# Side-chain edits in a minibinder against a DUF433 protein

The target was a bacterial DUF433 domain-containing protein.

Target sequence: MGDWQYLVERPHPWRRQLYIKGRKLLASTVWQDMVVNQMSLEEAAENWNLPLAAVEEAIRYCESHQELLKLEAEEERYRLQEQGVSLEPKTTH

Starting binder: MSKKYRRFLEKVLKAIEKGTLSDESIERLVSGSPGFSYLLSVFGKNRKDQAEVIERYAKVLLARPDQ

Folding the sequences together gives this model.
């Protein structure tokens, strides 16, 4: 068990990845946004109004938990399918 | 998601509509998203399938409220 100062578990039916403490914001959302938009730590902290240390923890967490993030992406696909949202390409005859 | 990410997804959707989705855009999606990475690994057999999966998931993400 890691000691995270800025990341916490939140109750959820199937998601186990950590959230930014005090927010309904996943650590992975911060990490994804930074990677896709090529943001510096400072820019990400400003964007989310978070301490730099919280952004650093989100990055460390996501980089060390990639397998979990991938498994939960798979779970999200099946949950969307249960809601009638298919992400599978159509096979047409 | 941030405003920058939302705008990126909107540009990706327009590129798909025009048939101009680039490998660079796909690489950015994959490198920054476990969701896109997973879906493309399962469904991304060819460019047509990649574009369809990206379009569908991007629309799901754009429909969510910002945080």
């Amino acid at each position: 068990m890691g000691d995270w100062q800025y990341l916490v578990e939140r109750p959820h039916p199937w998601r186990r990845q950590l959230y930014i403490k005090g927010r309904k914001l996943l650590a992975s959302t911060v990490w994804q946004d930074m990677v896709v938009n090529q943001m510096s730590l400072e820019e990400a902290a400003e964007n989310w109004n978070l301490p730099l240390a919280a952004v650093e923890e989100a990055i460390r967490y996501c980089e060390s938990h990639q397998e979990l993030l991938k498994l939960e992406a798979e779970e999200e696909r099946y949950r969307l399918q249960e809601q009638g949202v298919s992400l599978e390409p159509k096979t047409t005859h | 998601m941030s405003k920058k990410y939302r705008r990126f997804l909107e540009k990706v959707l327009k590129a798909i509509e025009k048939g101009t989705l680039s490998d660079e855009s796909i690489e950015r999606l994959v490198s920054g998203s476990p969701g896109f990475s997973y879906l493309l690994s399962v469904f991304g057999k060819n460019r047509k399938d990649q574009a369809e999966v990206i379009e569908r998931y991007a629309k799901v993400l754009l429909a969510r409220p910002d945080q």

Every structure and every effect on binding described here was computed rather than measured.

## The binder's third and fourth helices

Trial 1 made L39R/F43Y in the starting design, and the pair probably left the binder holding the target far less tightly, by prediction. Binder L39 had rested against target R77 and L87, and binder F43 against target R77, E88 and P89. The variant could not be placed reliably. A new arginine beside the target's R77 may have been repelled, though either edit could have contributed. The starting design remained the running best.

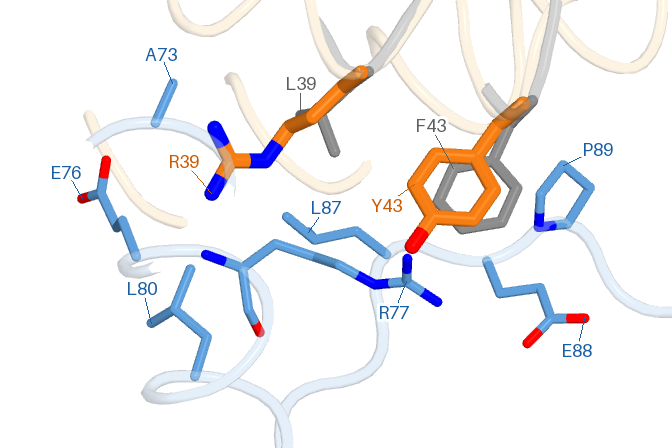
L39R/F43Y is laid onto the earlier pose near target R77, L87 and P89, with old side chains gray, new ones orange and target residues blue. Dashes in these pictures mark polar contacts in a single prediction; only those that persist from model to model count as bonds in the text.

So, trial 2, the S33Q/V60S variant versus the running best: the variant was predicted to bind far more weakly. Binder S33 had only grazed target Q32, while binder V60 had made a hydrophobic contact with target L80. A small, polar serine would be a poor partner for that leucine, but with two edits and no trustworthy bound structure, this was only an inference.

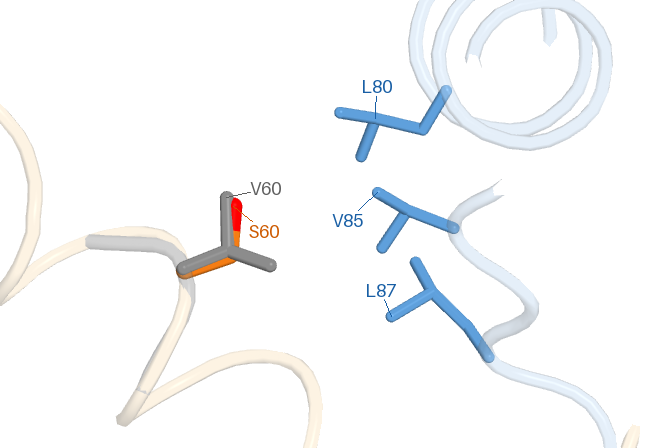
V60S is overlaid on the earlier pose beside target L80, V85 and L87.

## The binder's N-terminal end and its helical contacts

Once Y5R/E52L was introduced in trial 3, the design became a much weaker predicted binder. Binder Y5 had leaned on target V36. Binder E52 had lain against target P89 and hydrogen-bonded to the backbone of target K90, a bond that a leucine side chain cannot make. No clear binding arrangement emerged, and the effects of the two edits could not be separated.

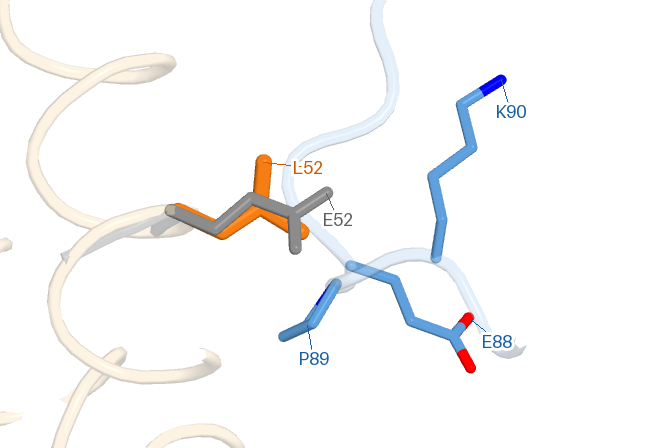
E52L is shown on the earlier pose with target E88, P89 and K90.

Trial 4 tested S2H alone, and predicted binding after this edit was reduced. Binder S2 had hydrogen-bonded to target D33. Histidine can donate a hydrogen bond too, but its rigid ring may not have offered one in the right place. The variant's position on the target was too uncertain to tell.

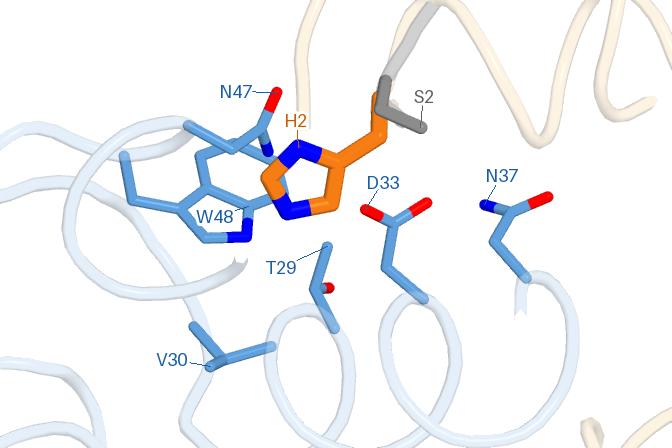
S2H is laid onto the earlier pose among target T29, D33, N47 and W48.

Trial 5 put K4H/Y38Q into the binder, which greatly weakened computed binding. Binder K4 had touched target N37. Binder Y38 had spread across target A73, E74 and R77, with a hydrogen bond to that arginine. Glutamine can hydrogen-bond but lacks the broad ring, a plausible loss against this target helix, although the pair gave no dependable structure to confirm it.

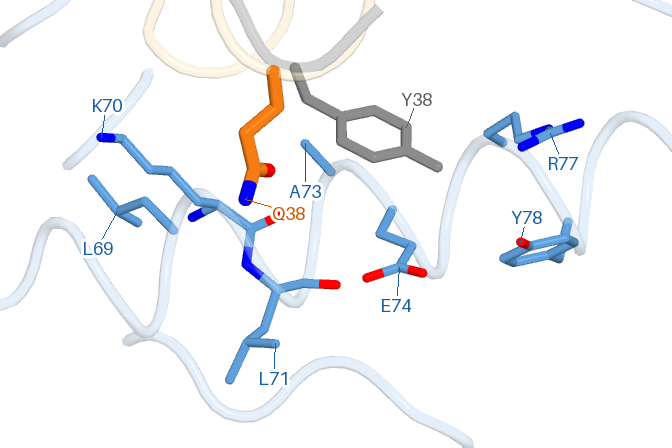
Y38Q is overlaid on the earlier pose against target A73, E74 and R77.

In trial 6, K4Y/G35T probably left the binder gripping more tightly, as modelled. Binder position 4 traded its contact with target N37 for packing against target M39 and N47, a surface that could suit an aromatic ring. Binder G35 had hardly reached target A73, whereas threonine sat against it and hydrogen-bonded to target E76, in keeping with its methyl and hydroxyl groups. Binder Y57 also picked up target L80. Neither edit could take sole credit, and both were carried forward as the running best.

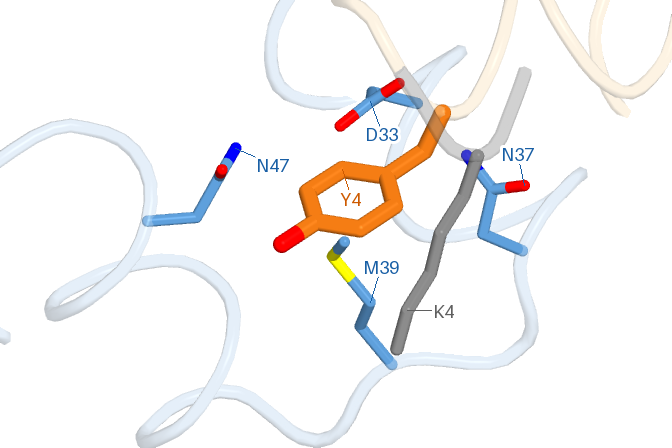
K4Y is shown with target D33, N37, M39 and N47.

## The binder's middle helices and their flanks

So, trial 7, S31I/F43H versus the new running best: the variant was expected to bind more weakly. Binder S31 had only brushed target W31 and V35, and isoleucine settled against that valine. Binder H43 kept phenylalanine's contacts with target E88 and P89, but met target R77 through a hydrogen bond in place of packing. Meanwhile, binder Y38 lost its own bond to that arginine, and binder R56 shifted its bond from the backbone of target S86 to the side chain. These exchanges may have cost more than the new contact returned, and neither edit was kept.

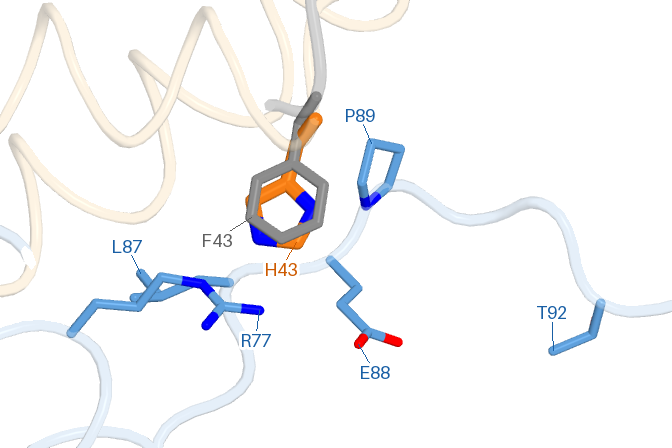
F43H is shown beside target R77, L87, E88 and P89.

Once R28F/T35H went in for trial 8, the design became a weaker binder in the prediction. Binder R28 had hydrogen-bonded to the backbone of target V36, and phenylalanine, unable to do so, lay against target Q38. Binder H35 retained threonine's contact with target A73 and its bond to target E76. It also packed against that glutamate, which binder Y57 ceased to do. The lost backbone bond or crowding around the glutamate could have outweighed the contacts that binder Y4 and Y5 gained with target N37 and D33.

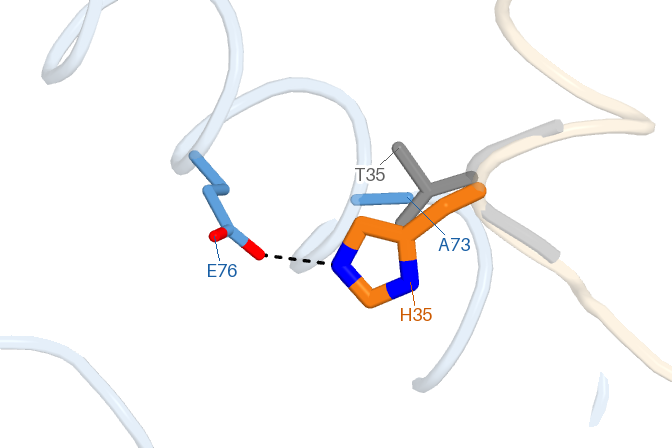
T35H is shown next to target A73 and E76.

Trial 9 brought L39V/R56Y, and computed binding afterwards was sharply reduced. Binder L39 had touched target R77 and L87. Binder R56 had lain along that same leucine while hydrogen-bonding to the backbone of target S86 and E88. Tyrosine would struggle to bridge a loop as arginine's several donors can, but the valine came with it, and no reliable complex was obtained.

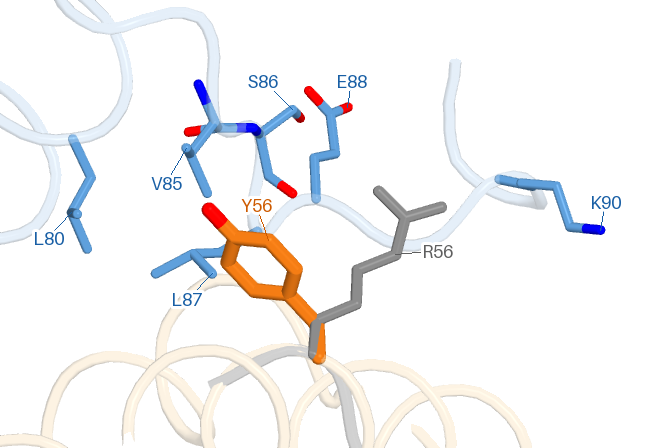
R56Y is laid onto the earlier pose near target S86, L87 and E88.

Trial 10 placed S2K in the binder, and this weakened predicted binding. The serine had bonded to target D33 and touched target W48, while lysine found no lasting partner. Binder M1 took up contact with the tryptophan, and binder Y4 lost target M39. Apparently, a positive charge near the target's aspartate was not enough by itself.

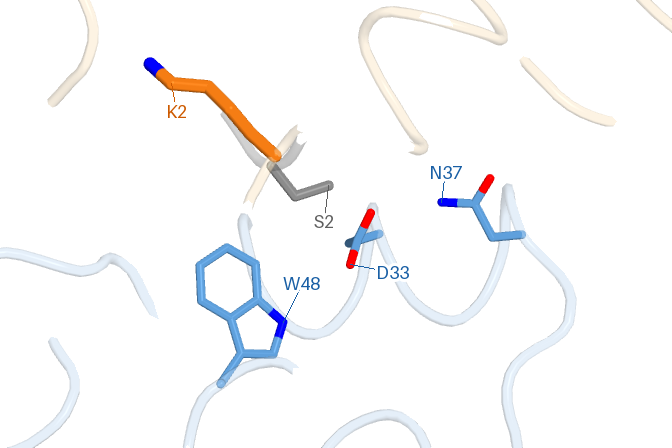
S2K is shown with target D33, N37 and W48.

In trial 11, V42D/K48S probably left the binder far more loosely attached, according to the calculation. Binder V42 had only skimmed target R77, and binder K48 had rested on target T91. The variant had no well-defined bound position, and those modest contacts did not explain so large a drop.

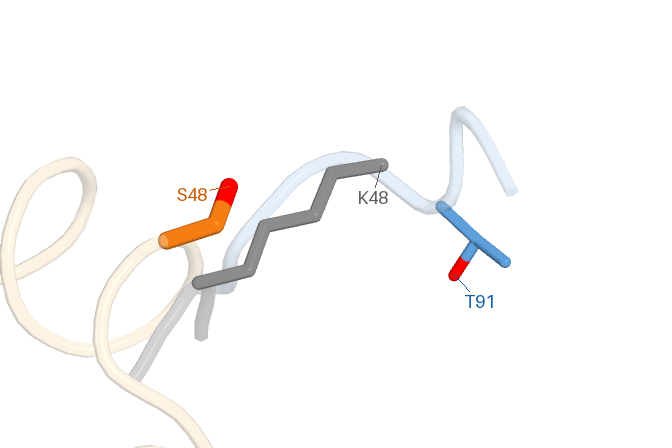
K48S is shown beside target T91.

So, trial 12, S31K versus the running best: the two were predicted to bind about equally. Like the serine before it, binder K31 made only glancing contact with target W31 and V35. The longer, charged side chain seemed to be tolerated at this edge of the interface, but it was not adopted, and the running best still carried only K4Y/G35T.

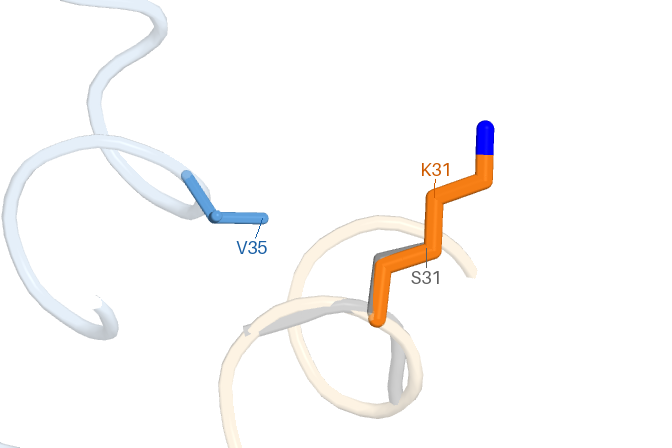
S31K is shown near target V35.

## The target's loop around P89 and its helix around V36

Once V53P was introduced in trial 13, the design became a far weaker modelled binder. Binder V53 had packed against target P89 from within the fourth helix. Proline lacks the backbone hydrogen that a helix needs, so it may have distorted the segment that also carried binder E52, R56 and Y57. No convincing complex was available to check that reading.

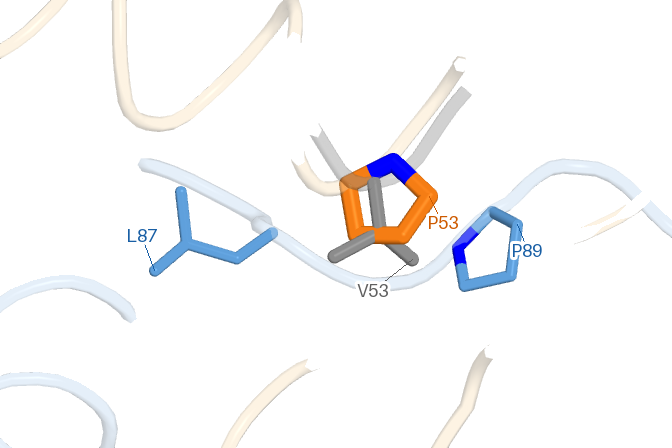
V53P is shown with target L87 and P89.

Trial 14 combined D49Y/R56Y, after which expected binding was greatly reduced. Binder D49 had touched target P89 and hydrogen-bonded to target T91, while binder R56 had held the backbone of target S86 and E88. The new contacts could not be established. Both variants containing R56Y had now fared very poorly, which cast suspicion on that edit without isolating it.

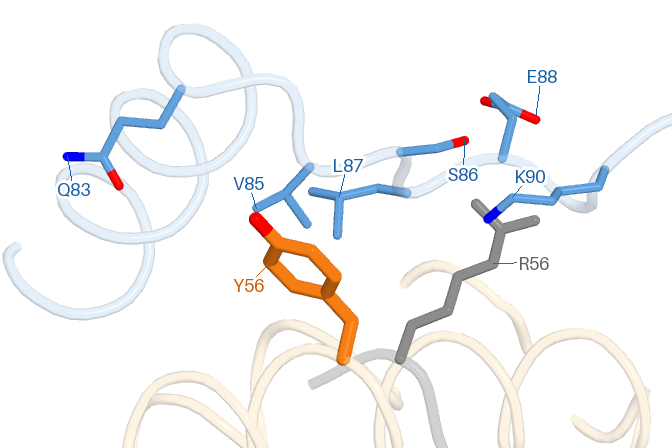
R56Y is shown along target V85, S86, L87 and E88.

Trial 15 made Y5Q/G32N in the binder, severely weakening predicted binding. Binder Y5 had covered target V36, and binder G32 had sat just within reach of target W31, Q32, V35 and V36. Glycine may have allowed a close approach that asparagine blocked, or glutamine may have been too polar for the valine. The variant's placement was too doubtful to decide.

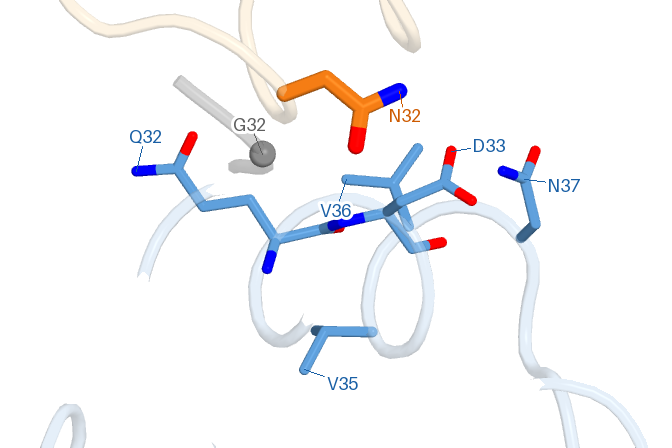
G32N is shown facing target Q32, V35 and V36.

In trial 16, L39A probably left the binder holding on about as tightly, by prediction. Leucine had packed against target R77 and L87, whereas alanine scarcely reached the latter, and binder Y38 lost its hydrogen bond to the target arginine. Those contacts seemed dispensable here. Since a smaller side chain was tolerated, R56Y also looked the likelier cause in trial 9. The running best kept its leucine.

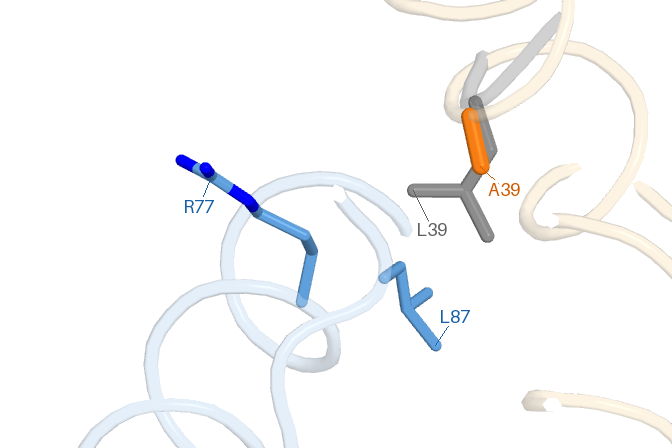
L39A is shown beside target R77 and L87.

## The target's patch around D33

So, trial 17, the S2R variant versus the running best: the variant was predicted to bind more tightly. Where serine had offered target D33 a hydrogen bond, arginine formed a salt bridge. It also bonded to target Q32, kept the contact with target W48 and reached target T29. Nearby, binder M1 gained a backbone hydrogen bond to target N47, binder Y5 met target D33, and binder Y4 moved from target M39 and N47 to N37. Given lysine's result, arginine's reach and flat, hydrogen-bonding tip probably mattered beyond its charge. S2R joined the running best.

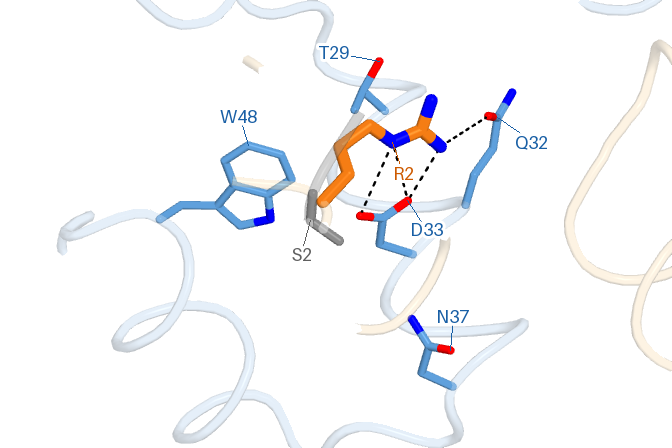
S2R is shown among target T29, Q32, D33 and W48.

Once Y5M/S31K was introduced in trial 18, the design became a tighter predicted binder. Binder M5 kept tyrosine's contacts with target D33 and V36 and added target Q32, perhaps because a flexible chain fitted this helix more closely. Binder K31 now lay against target V35, which serine had only brushed. Binder Y4 regained target M39 and N47, and binder P34 met target Q32, although binder R56 lost its bond to the backbone of target E88. The neutral result for S31K alone pointed toward Y5M, but the background and the lysine's contact had both changed. Both edits were kept.

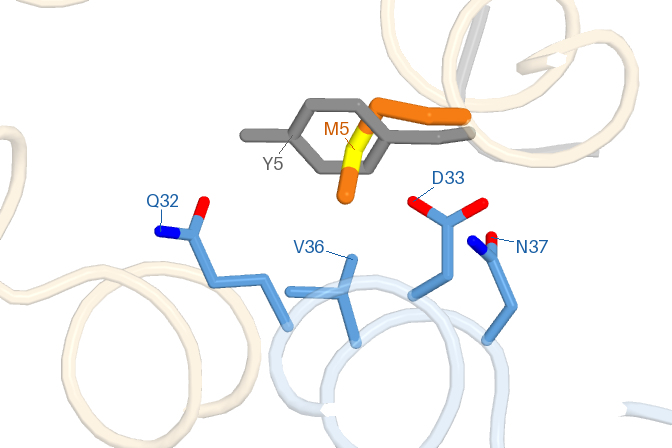
Y5M is shown with target Q32, D33, V36 and N37.

## The whole interface

The best design overall carried S2R/K4Y/Y5M/S31K/G35T. It ranked far above the start in predicted binding, and its interface was modelled with confidence.

Final binder: MRKYMRRFLEKVLKAIEKGTLSDESIERLVKGSPTFSYLLSVFGKNRKDQAEVIERYAKVLLARPDQ

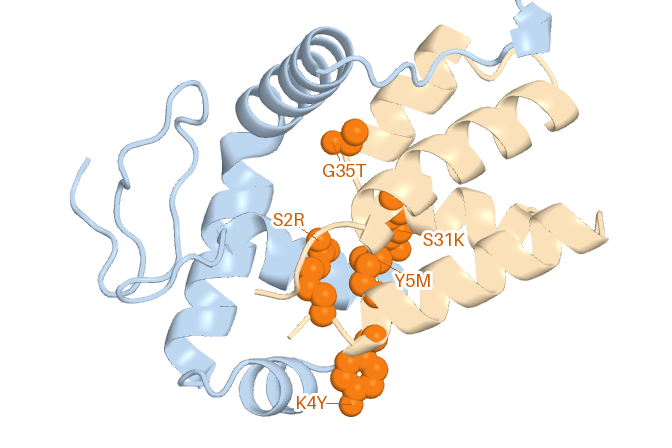
The final complex is shown with the target pale blue, the binder pale orange and the side chains that differ from the start as orange spheres.

What, then, did this target want from a binder? Around target D33 and V36, the predictions favored arginine at binder position 2, over serine, lysine or histidine. As members of paired edits, they also favored tyrosine at 4 and methionine at 5 for packing, and threonine at 35 for a hydrogen bond to target E76. Lysine at binder position 31 was at least tolerated.

Along the target helix bearing R77 and the loop after it, the favored designs kept aromatic binder Y38 and F43, and set binder Y57 and V60 against target L80. Binder R64 paired with target E76, and binder D49 bonded to target T91. Binder R28, E52 and R56 supplied hydrogen bonds to the target's backbone. None of these was edited alone, so their individual importance remained an inference. Binder position 39 accepted either leucine or alanine.

The predictions argued against proline at binder position 53. Less directly, through paired edits, they argued against charge at 39 or 42, a larger residue at 32, a small polar residue at 60, and giving up the ring at 38 or the arginine at 56.